A lone tryptophan, on a helix rich in acidic residues, marks this site on a winged helix-turn-helix domain-containing protein from Halobacteria. The binder is a nanobody, numbered sequentially rather than by an antibody scheme. All structures and binding outcomes here are computed, not measured.

Target: MSSTKDSPNTEDSGAYAEDSALTQLLGNGPKVSIIAAFLADPDPEFDYNVTEIADLAGVSRNTVYRHLDDLVDIGVIQKTRESGGSPRYKLNEDNAAAKRMAQLEWDLIDVLYEEE

Starting nanobody: QVQLQESGGGLVQPGGSLRLSCTASESFSDINSMGWYRQISGKERELVARISTYWDITDYSDSVKGRFTITRDNTKNTVYLQMNSLKRGDTAVYYCNAITYDGRSIRRIWGQGTQVTVSS

Predicted structure:
Amino acid sequence: MSSTKDSPNTEDSGAYAEDSALTQLLGNGPKVSIIAAFLADPDPEFDYNVTEIADLAGVSRNTVYRHLDDLVDIGVIQKTRESGGSPRYKLNEDNAAAKRMAQLEWDLIDVLYEEE
Amino acid sequence: QVQLQESGGGLVQPGGSLRLSCTASESFSDINSMGWYRQISGKERELVARISTYWDITDYSDSVKGRFTITRDNTKNTVYLQMNSLKRGDTAVYYCNAITYDGRSIRRIWGQGTQVTVSS
Repeated sequence: MSSTKDSPNTEDSGAYAEDSALTQLLGNGPKVSIIAAFLADPDPEFDYNVTEIADLAGVSRNTVYRHLDDLVDIGVIQKTRESGGSPRYKLNEDNAAAKRMAQLEWDLIDVLYEEE
Repeated sequence: QVQLQESGGGLVQPGGSLRLSCTASESFSDINSMGWYRQISGKERELVARISTYWDITDYSDSVKGRFTITRDNTKNTVYLQMNSLKRGDTAVYYCNAITYDGRSIRRIWGQGTQVTVSS
């Protein structure tokens, strides 16, 4: 299976993390983009496989693989289950650093985005 | 399109209490947070309180800390603002606000406002 960039409609869905408040502050480094992608979903209980993470973060699957273990080791991301042989991941909502990253993004939204 | 309906405003004596409600008209799936801002006559809107949709995180302006409490009922798509120990300086139009996220853009949605008057 090729990378997530093979879909003919990828332009319409765009990378969720590209316009996030977190990436606007910290830049589009791979780990920041991965975290921002997880913060974009309003329900942190949703889990994702590596392909879905790559799509949301706007990075390749190989990039996700290179960085995801570090995020799991720190405890910001947690592995939830295996589904069809593929591991799935979510934000660890009980982790203090993950909660503070969510708070940071929330504070940034209040500053960076205007009324429409 | 999400719409917000506020209720619960009115006239109250200093030291009294009111409870404001704000209900979103559609699914919360794209709502990041909800909150309350107020506009005191002749001033800019200011934050009163806000609450994250899914995280256990709240934020309050200094002027209301300890007196106001924001809570959320996800099953009713509703947030509440319990306002205790009201002062004449709390007189304002209170606006519900939601932050929505459509996959690329963050947008603020405002309610029509509800008047709170703390009587002299």

Initially, the nanobody's Ser33, Arg50 and Ile57 surround the target's Trp106. Each round mutates the parent, meaning the best design so far.

## Round 1

Q: What does R108I do in CDR3?

A: It is predicted to bind better and becomes the parent. Arg108 forms a salt bridge with the target's Asp110, whereas isoleucine only brushes Ile109, Tyr113, Glu114 and Glu116. A hydrophobic side chain may suit the first two of these, though such light contact leaves the gain largely unexplained.

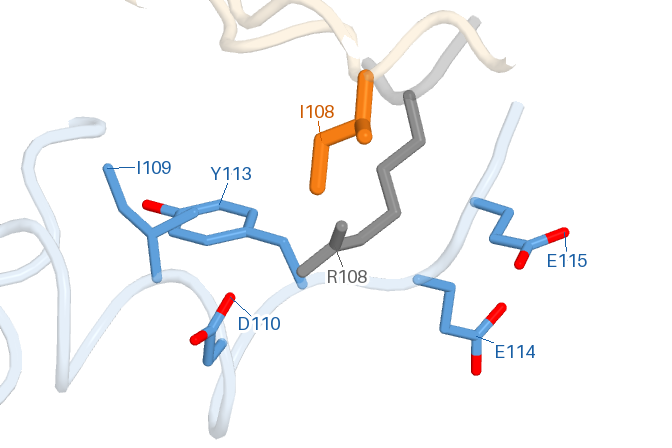
R108I near the target's Ile109, Asp110 and Tyr113, with the old side chain gray, the new one orange and target residues blue. These views use one predicted model apiece and draw its polar contacts as dashes; the description keeps to bonds found in a majority of the models.

## Round 2

Q: How does Y54W/I57L/G103R fare across CDR2 and CDR3?

A: It scores below the parent. Trp54 keeps tyrosine's packing on the target's Pro42–Pro44 loop and adds a backbone hydrogen bond. Leu57 retains the target's Trp106 but loses Lys99 and Gln103, while Arg103 only grazes Tyr16. The lost packing may matter, but no mutation is isolated.

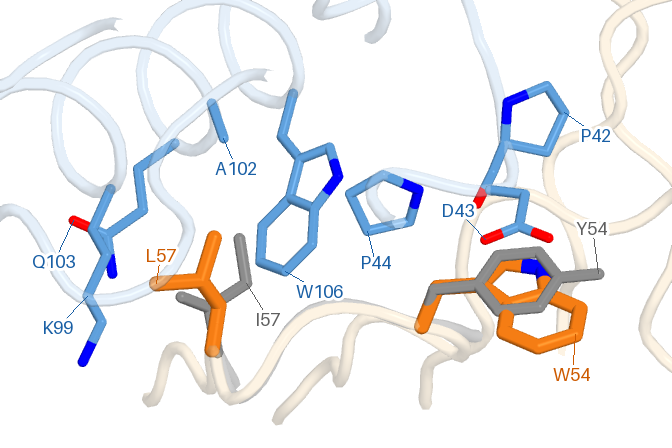
Y54W and I57L with the target's Pro42, Pro44, Lys99, Gln103 and Trp106.

## Round 3

Q: What about Y54R alone?

A: It is expected to reduce affinity. Arginine gains a salt bridge with the target's Glu93 and hydrogen bonds to the backbone of Phe38 and Asp41. However, packing on Asp43 goes, and the binder's Trp55 trades Pro44 for Lys99 and Ala102. The new polar bonds may not repay the cost of taking a charge out of water.

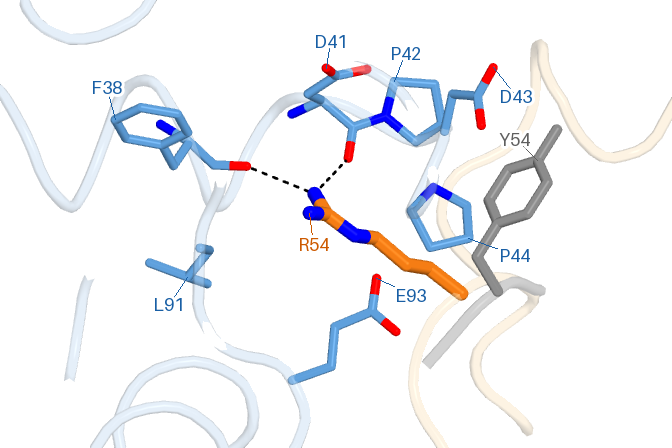
Y54R with the target's Phe38, Asp41, Pro42 and Glu93.

## Round 4

Q: Does G103Y in CDR3 make a difference?

A: It scores about level with the parent, which stays. Glycine skims the target's Gly14–Tyr16, and tyrosine finds no lasting contact. The pose shifts, with the binder's Arg104 replacing Tyr101 against the target's Tyr16.

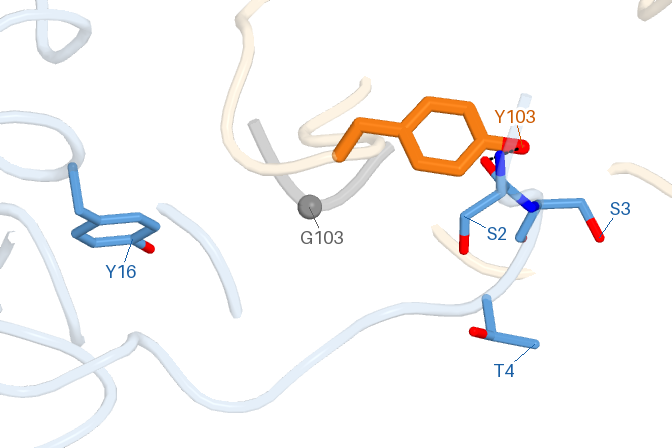
G103Y with the target's Ser2, Ser3, Thr4 and Tyr16.

## Round 5

Q: What follows from Y54G in CDR2?

A: This mutation is expected to enhance affinity and is carried forward. Tyrosine's packing on the target's Pro42–Pro44 dwindles to a light touch, and the pose shifts. The binder's Ser33 gains a hydrogen bond to the target's Trp106, and Trp55 packs against Ala98 and Lys99. Removing bulk may let these neighbours settle more closely.

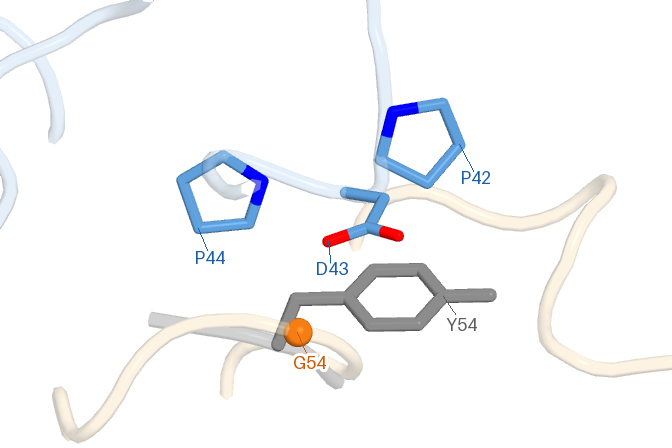
Y54G beside the target's Pro42, Asp43 and Pro44.

## Round 6

Q: How does G103D compare?

A: Predicted binding is essentially unchanged, so the parent stays. Glycine now grazes the target's Ala40, while aspartate grazes Tyr16. With tyrosine also neutral here, the position seems peripheral.

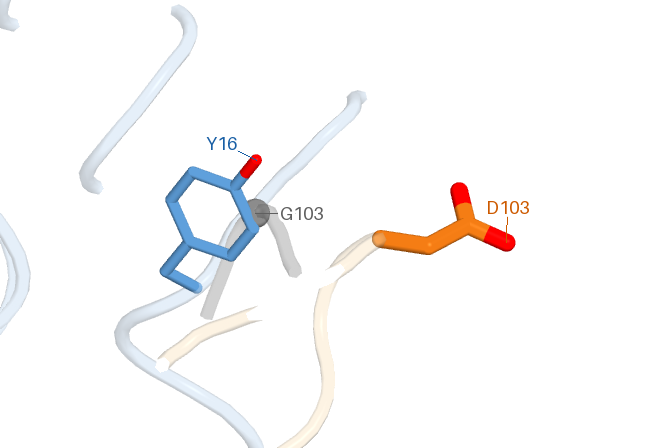
G103D near the target's Tyr16, with the old binder laid onto the new pose.

## Round 7

Q: What happens with R50Y in CDR2?

A: The variant is predicted to bind far worse. Arg50 packs on the target's Trp106, hydrogen-bonds to its backbone and forms salt bridges with Asp107 and Asp110. Tyrosine still meets Trp106 and hydrogen-bonds to Gln103 and Asp107, but has no charge to pair. The pose shifts and the binder's Ser33 loses its hydrogen bond, suggesting that arginine anchors the arrangement.

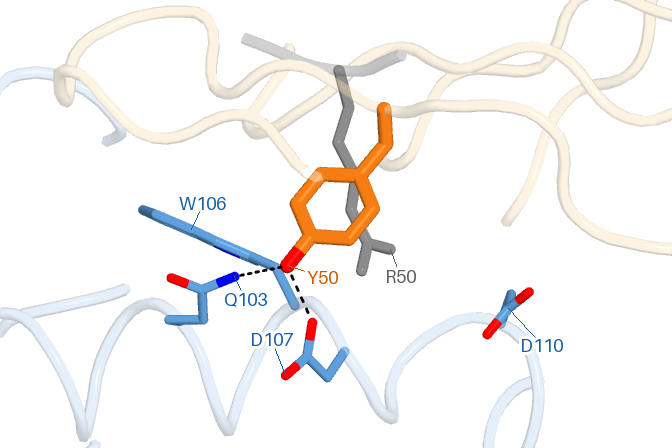
R50Y with the target's Gln103, Trp106, Asp107 and Asp110.

## Round 8

Q: And I51L/Y101W, in CDR2 and CDR3?

A: The pair scores far below the parent. Ile51 hardly reaches the target's Trp106, while Tyr101 packs on Ala40 and hydrogen-bonds to Glu105. Tryptophan is bulkier and lacks the hydroxyl, which could matter, but the variant has no reliable pose and neither mutation is tested alone.

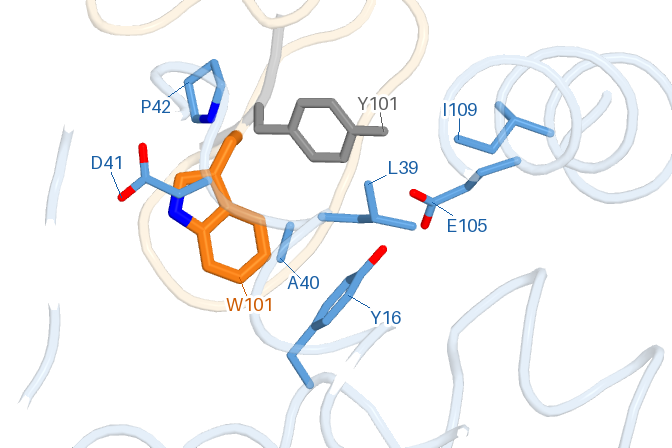
Y101W with the target's Ala40, Glu105 and Ile109.

## Round 9

Q: What comes of S29W/R50F/Y101R, spanning all three CDRs?

A: It is expected to reduce affinity sharply, and its placement is uncertain. Ser29 only skims the target's Pro42, but the other mutations remove Arg50's charge and Tyr101's ring. Losing Arg50 is a plausible cause given round 7, though the others may contribute.

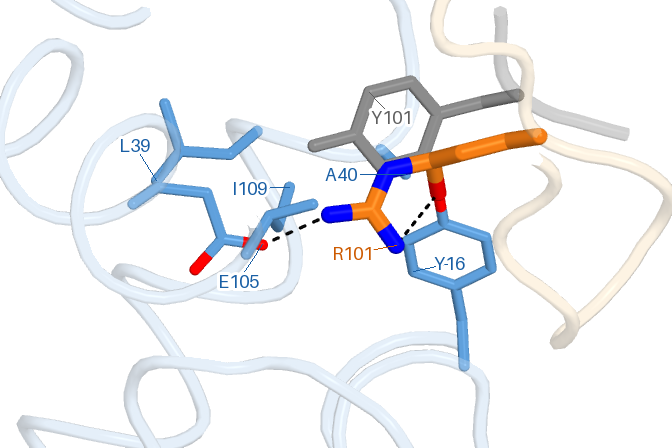
Y101R with the target's Leu39, Ala40 and Glu105.

## Round 10

Q: How does N32S in CDR1 turn out?

A: It is predicted to bind worse. Asn32 hydrogen-bonds to the backbone of the target's Leu39 and Ala40 and packs on Pro42. Serine makes only glancing contact, probably because it is too short to replace the amide.

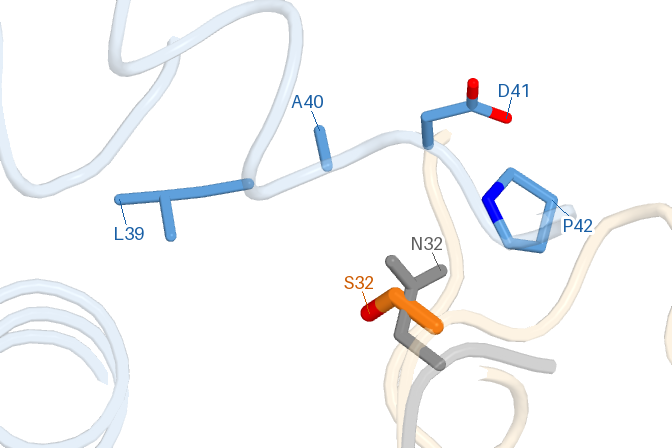
N32S with the target's Leu39, Ala40 and Pro42.

## Round 11

Q: What is the effect of R104L/S105I in CDR3?

A: The pair scores above the parent and replaces it. Arg104's hydrogen bond to the backbone of the target's Ala57 gives way to leucine packing on Ala36 and Ala37. Ile105 loses serine's hydrogen bond to Asp19 and finds no regular partner. Covering the nonpolar alanines may help, although the individual effects are unknown.

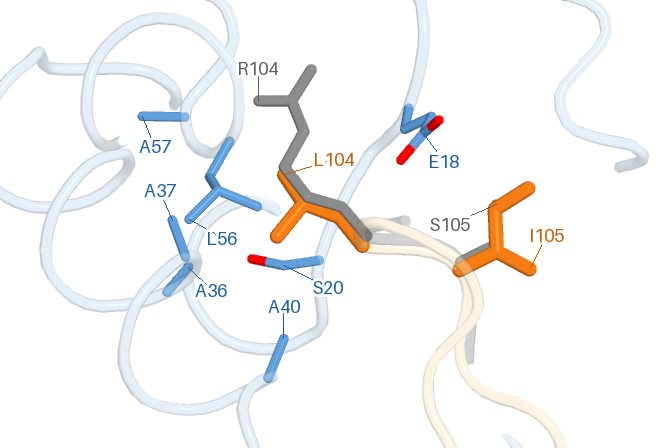
R104L and S105I with the target's Ala36, Ala37, Leu56 and Ala57.

## Round 12

Q: Where does N32S/G54E/I105V land?

A: It scores far below the parent. Ser32 again loses asparagine's hydrogen bonds, and Val105 just brushes the target's Asp19. Glu54 packs on the target's Pro44, which the binder's Trp55 no longer does. N32S was already unfavourable alone, and adding bulk and negative charge beside an acidic loop may compound it.

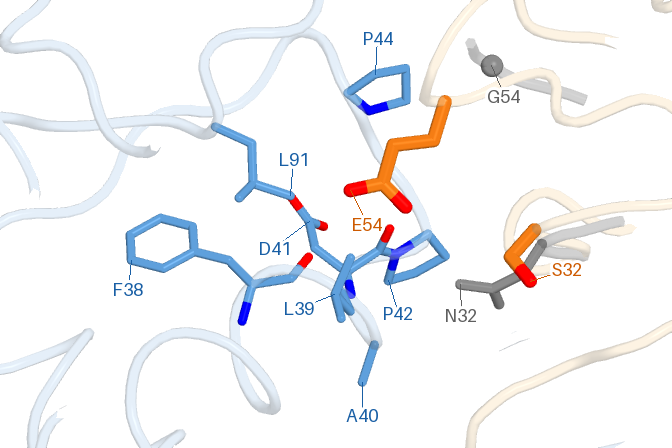
G54E and N32S with the target's Leu39, Ala40, Pro42 and Pro44.

## Round 13

Q: What does S33K/R50D/L104E do across the CDRs?

A: It is predicted to bind far worse, and no dependable pose emerges. It replaces Ser33 and Arg50, both partners of the target's Trp106, and Leu104, which covers Ala36 and Ala37. Asp50 would presumably repel the target's Asp107 and Asp110, but any of the mutations could contribute.

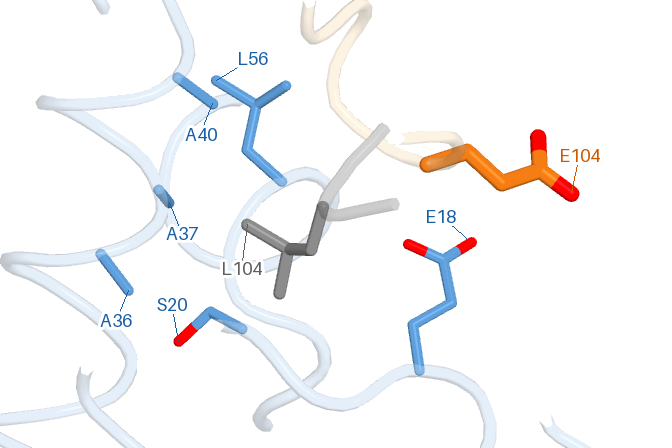
L104E near the target's Ala36, Ala37 and Leu56, with the variant laid onto the earlier design's pose.

## Round 14

Q: How about W55M/D102P/G103D, in CDR2 and CDR3?

A: The combination is expected to enhance affinity and becomes the parent. Met55 keeps tryptophan's packing on the target's Leu91, Glu93, Lys99 and Ala102 but gives up Pro44 and Ala98. Neither Pro102 nor Asp103 holds a target contact, while the binder's Leu104 gains Leu56. Flexible methionine may fit more easily, or proline may steady CDR3; G103D alone was neutral in an earlier parent.

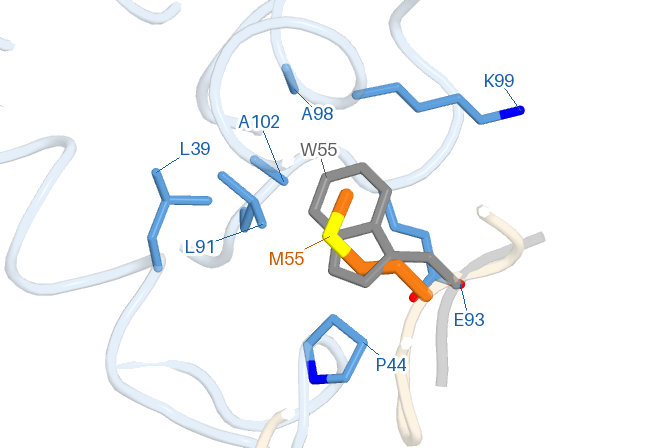
W55M with the target's Leu91, Glu93, Lys99 and Ala102.

## Round 15

Q: Does I31M in CDR1 matter?

A: It scores below the parent. Both side chains make only faint contact with the target's Pro42, and the binder's Leu104 gains packing on Tyr16. These contacts do not explain the decline.

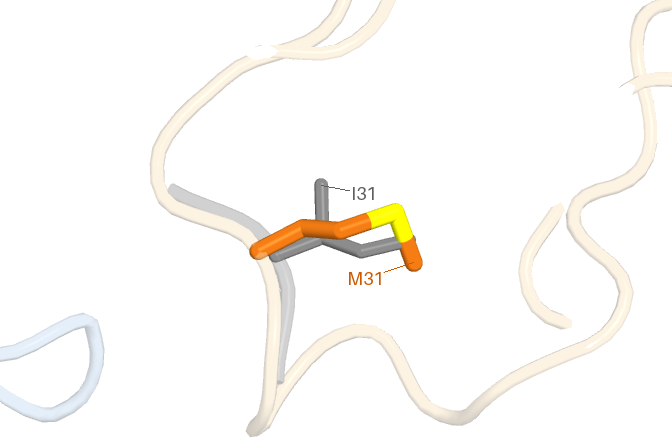
I31M, with no target residue close enough to be drawn.

## Round 16

Q: What results from D59T in CDR2?

A: It is expected to reduce affinity. Threonine keeps the packing on the target's Trp106 and removes a like charge near Asp107. Yet the pose shifts: the binder's Asn32 loses its hydrogen bond to Ala40 and packing on Pro42, and Arg50 loses its bond to the Trp106 backbone. Asp59 may help position Arg50.

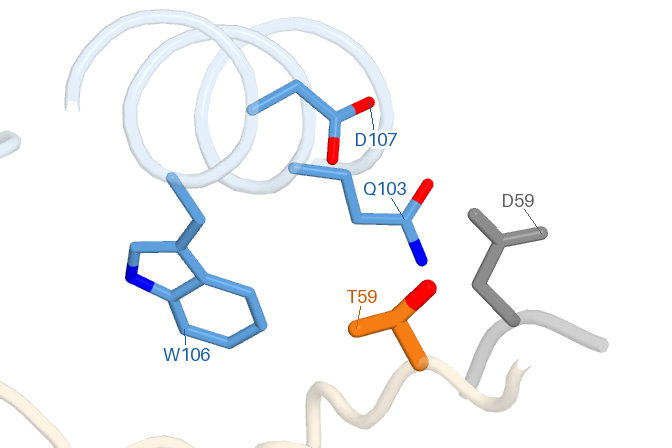
D59T with the target's Gln103, Trp106 and Asp107.

## Round 17

Q: How does D30E/R50L/I106V fare across the CDRs?

A: It is predicted to bind far worse. Glu30, like aspartate, grazes the target's Pro42, and Val106 preserves isoleucine's packing on Ile109 and Tyr113. Leu50 still packs on the target's Trp106 but loses arginine's hydrogen bond and salt bridges, making it the likeliest cause, though it is not isolated.

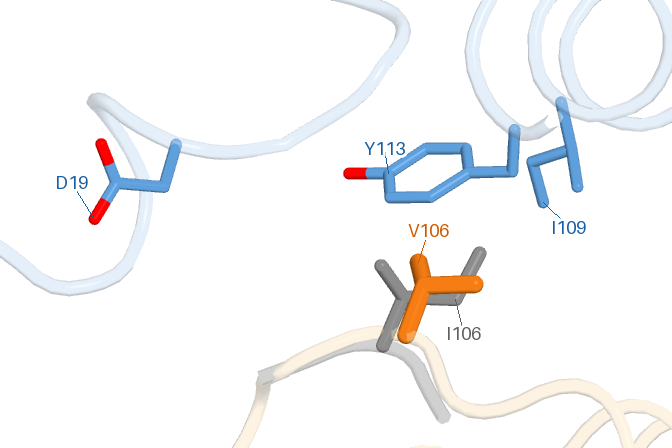
I106V with the target's Asp19, Ile109 and Tyr113.

## The resulting design

The best design comes from round 14 and carries Y54G/W55M/D102P/G103D/R104L/S105I/R108I. It is predicted to bind far better than the start, with a confidently modelled interface.

Final nanobody: QVQLQESGGGLVQPGGSLRLSCTASESFSDINSMGWYRQISGKERELVARISTGMDITDYSDSVKGRFTITRDNTKNTVYLQMNSLKRGDTAVYYCNAITYPDLIIRIIWGQGTQVTVSS

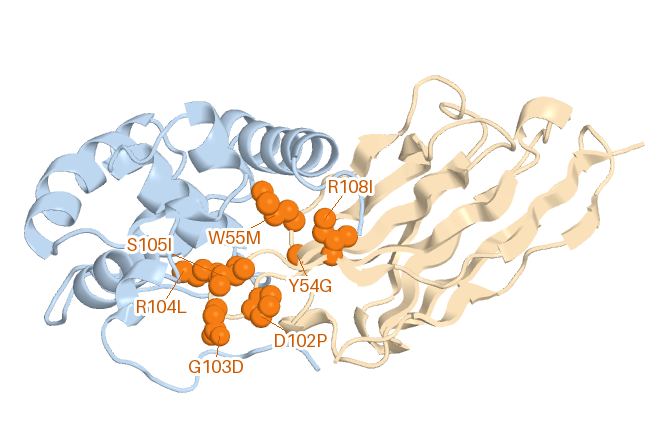
The final complex, with the target pale blue, the binder pale orange and side chains that differ from the start as orange spheres.

## What this target wants

The predictions favour a binder built around the target's Trp106. Arginine at binder position 50 packs on it and pairs with Asp107 and Asp110, supported by Ser33, Ser52, Ile57 and Asp59. The binder's Asn32 supplies an amide for the target's Leu39–Ala40 backbone, while Tyr37 and Tyr101 hydrogen-bond to Asp110 and Glu105, respectively.

Around this core, the favoured design uses hydrophobic side chains: Met55 against the target's Leu91 and Ala102, Leu104 against Leu56, and Ile99, Ile106 and Ile108 over Ile109, with the last two also reaching Tyr113. Glycine is preferred at binder position 54, and position 103 appears tolerant.

The predictions argue against replacing the binder's Arg50, shortening Asn32, putting a large side chain at 54, or making the I31M or D59T swaps. Tyr101 is safest kept, though it was only changed alongside other residues. A new salt bridge or hydrogen bond is not enough reason to accept a mutation, especially if the contacts around it are disturbed.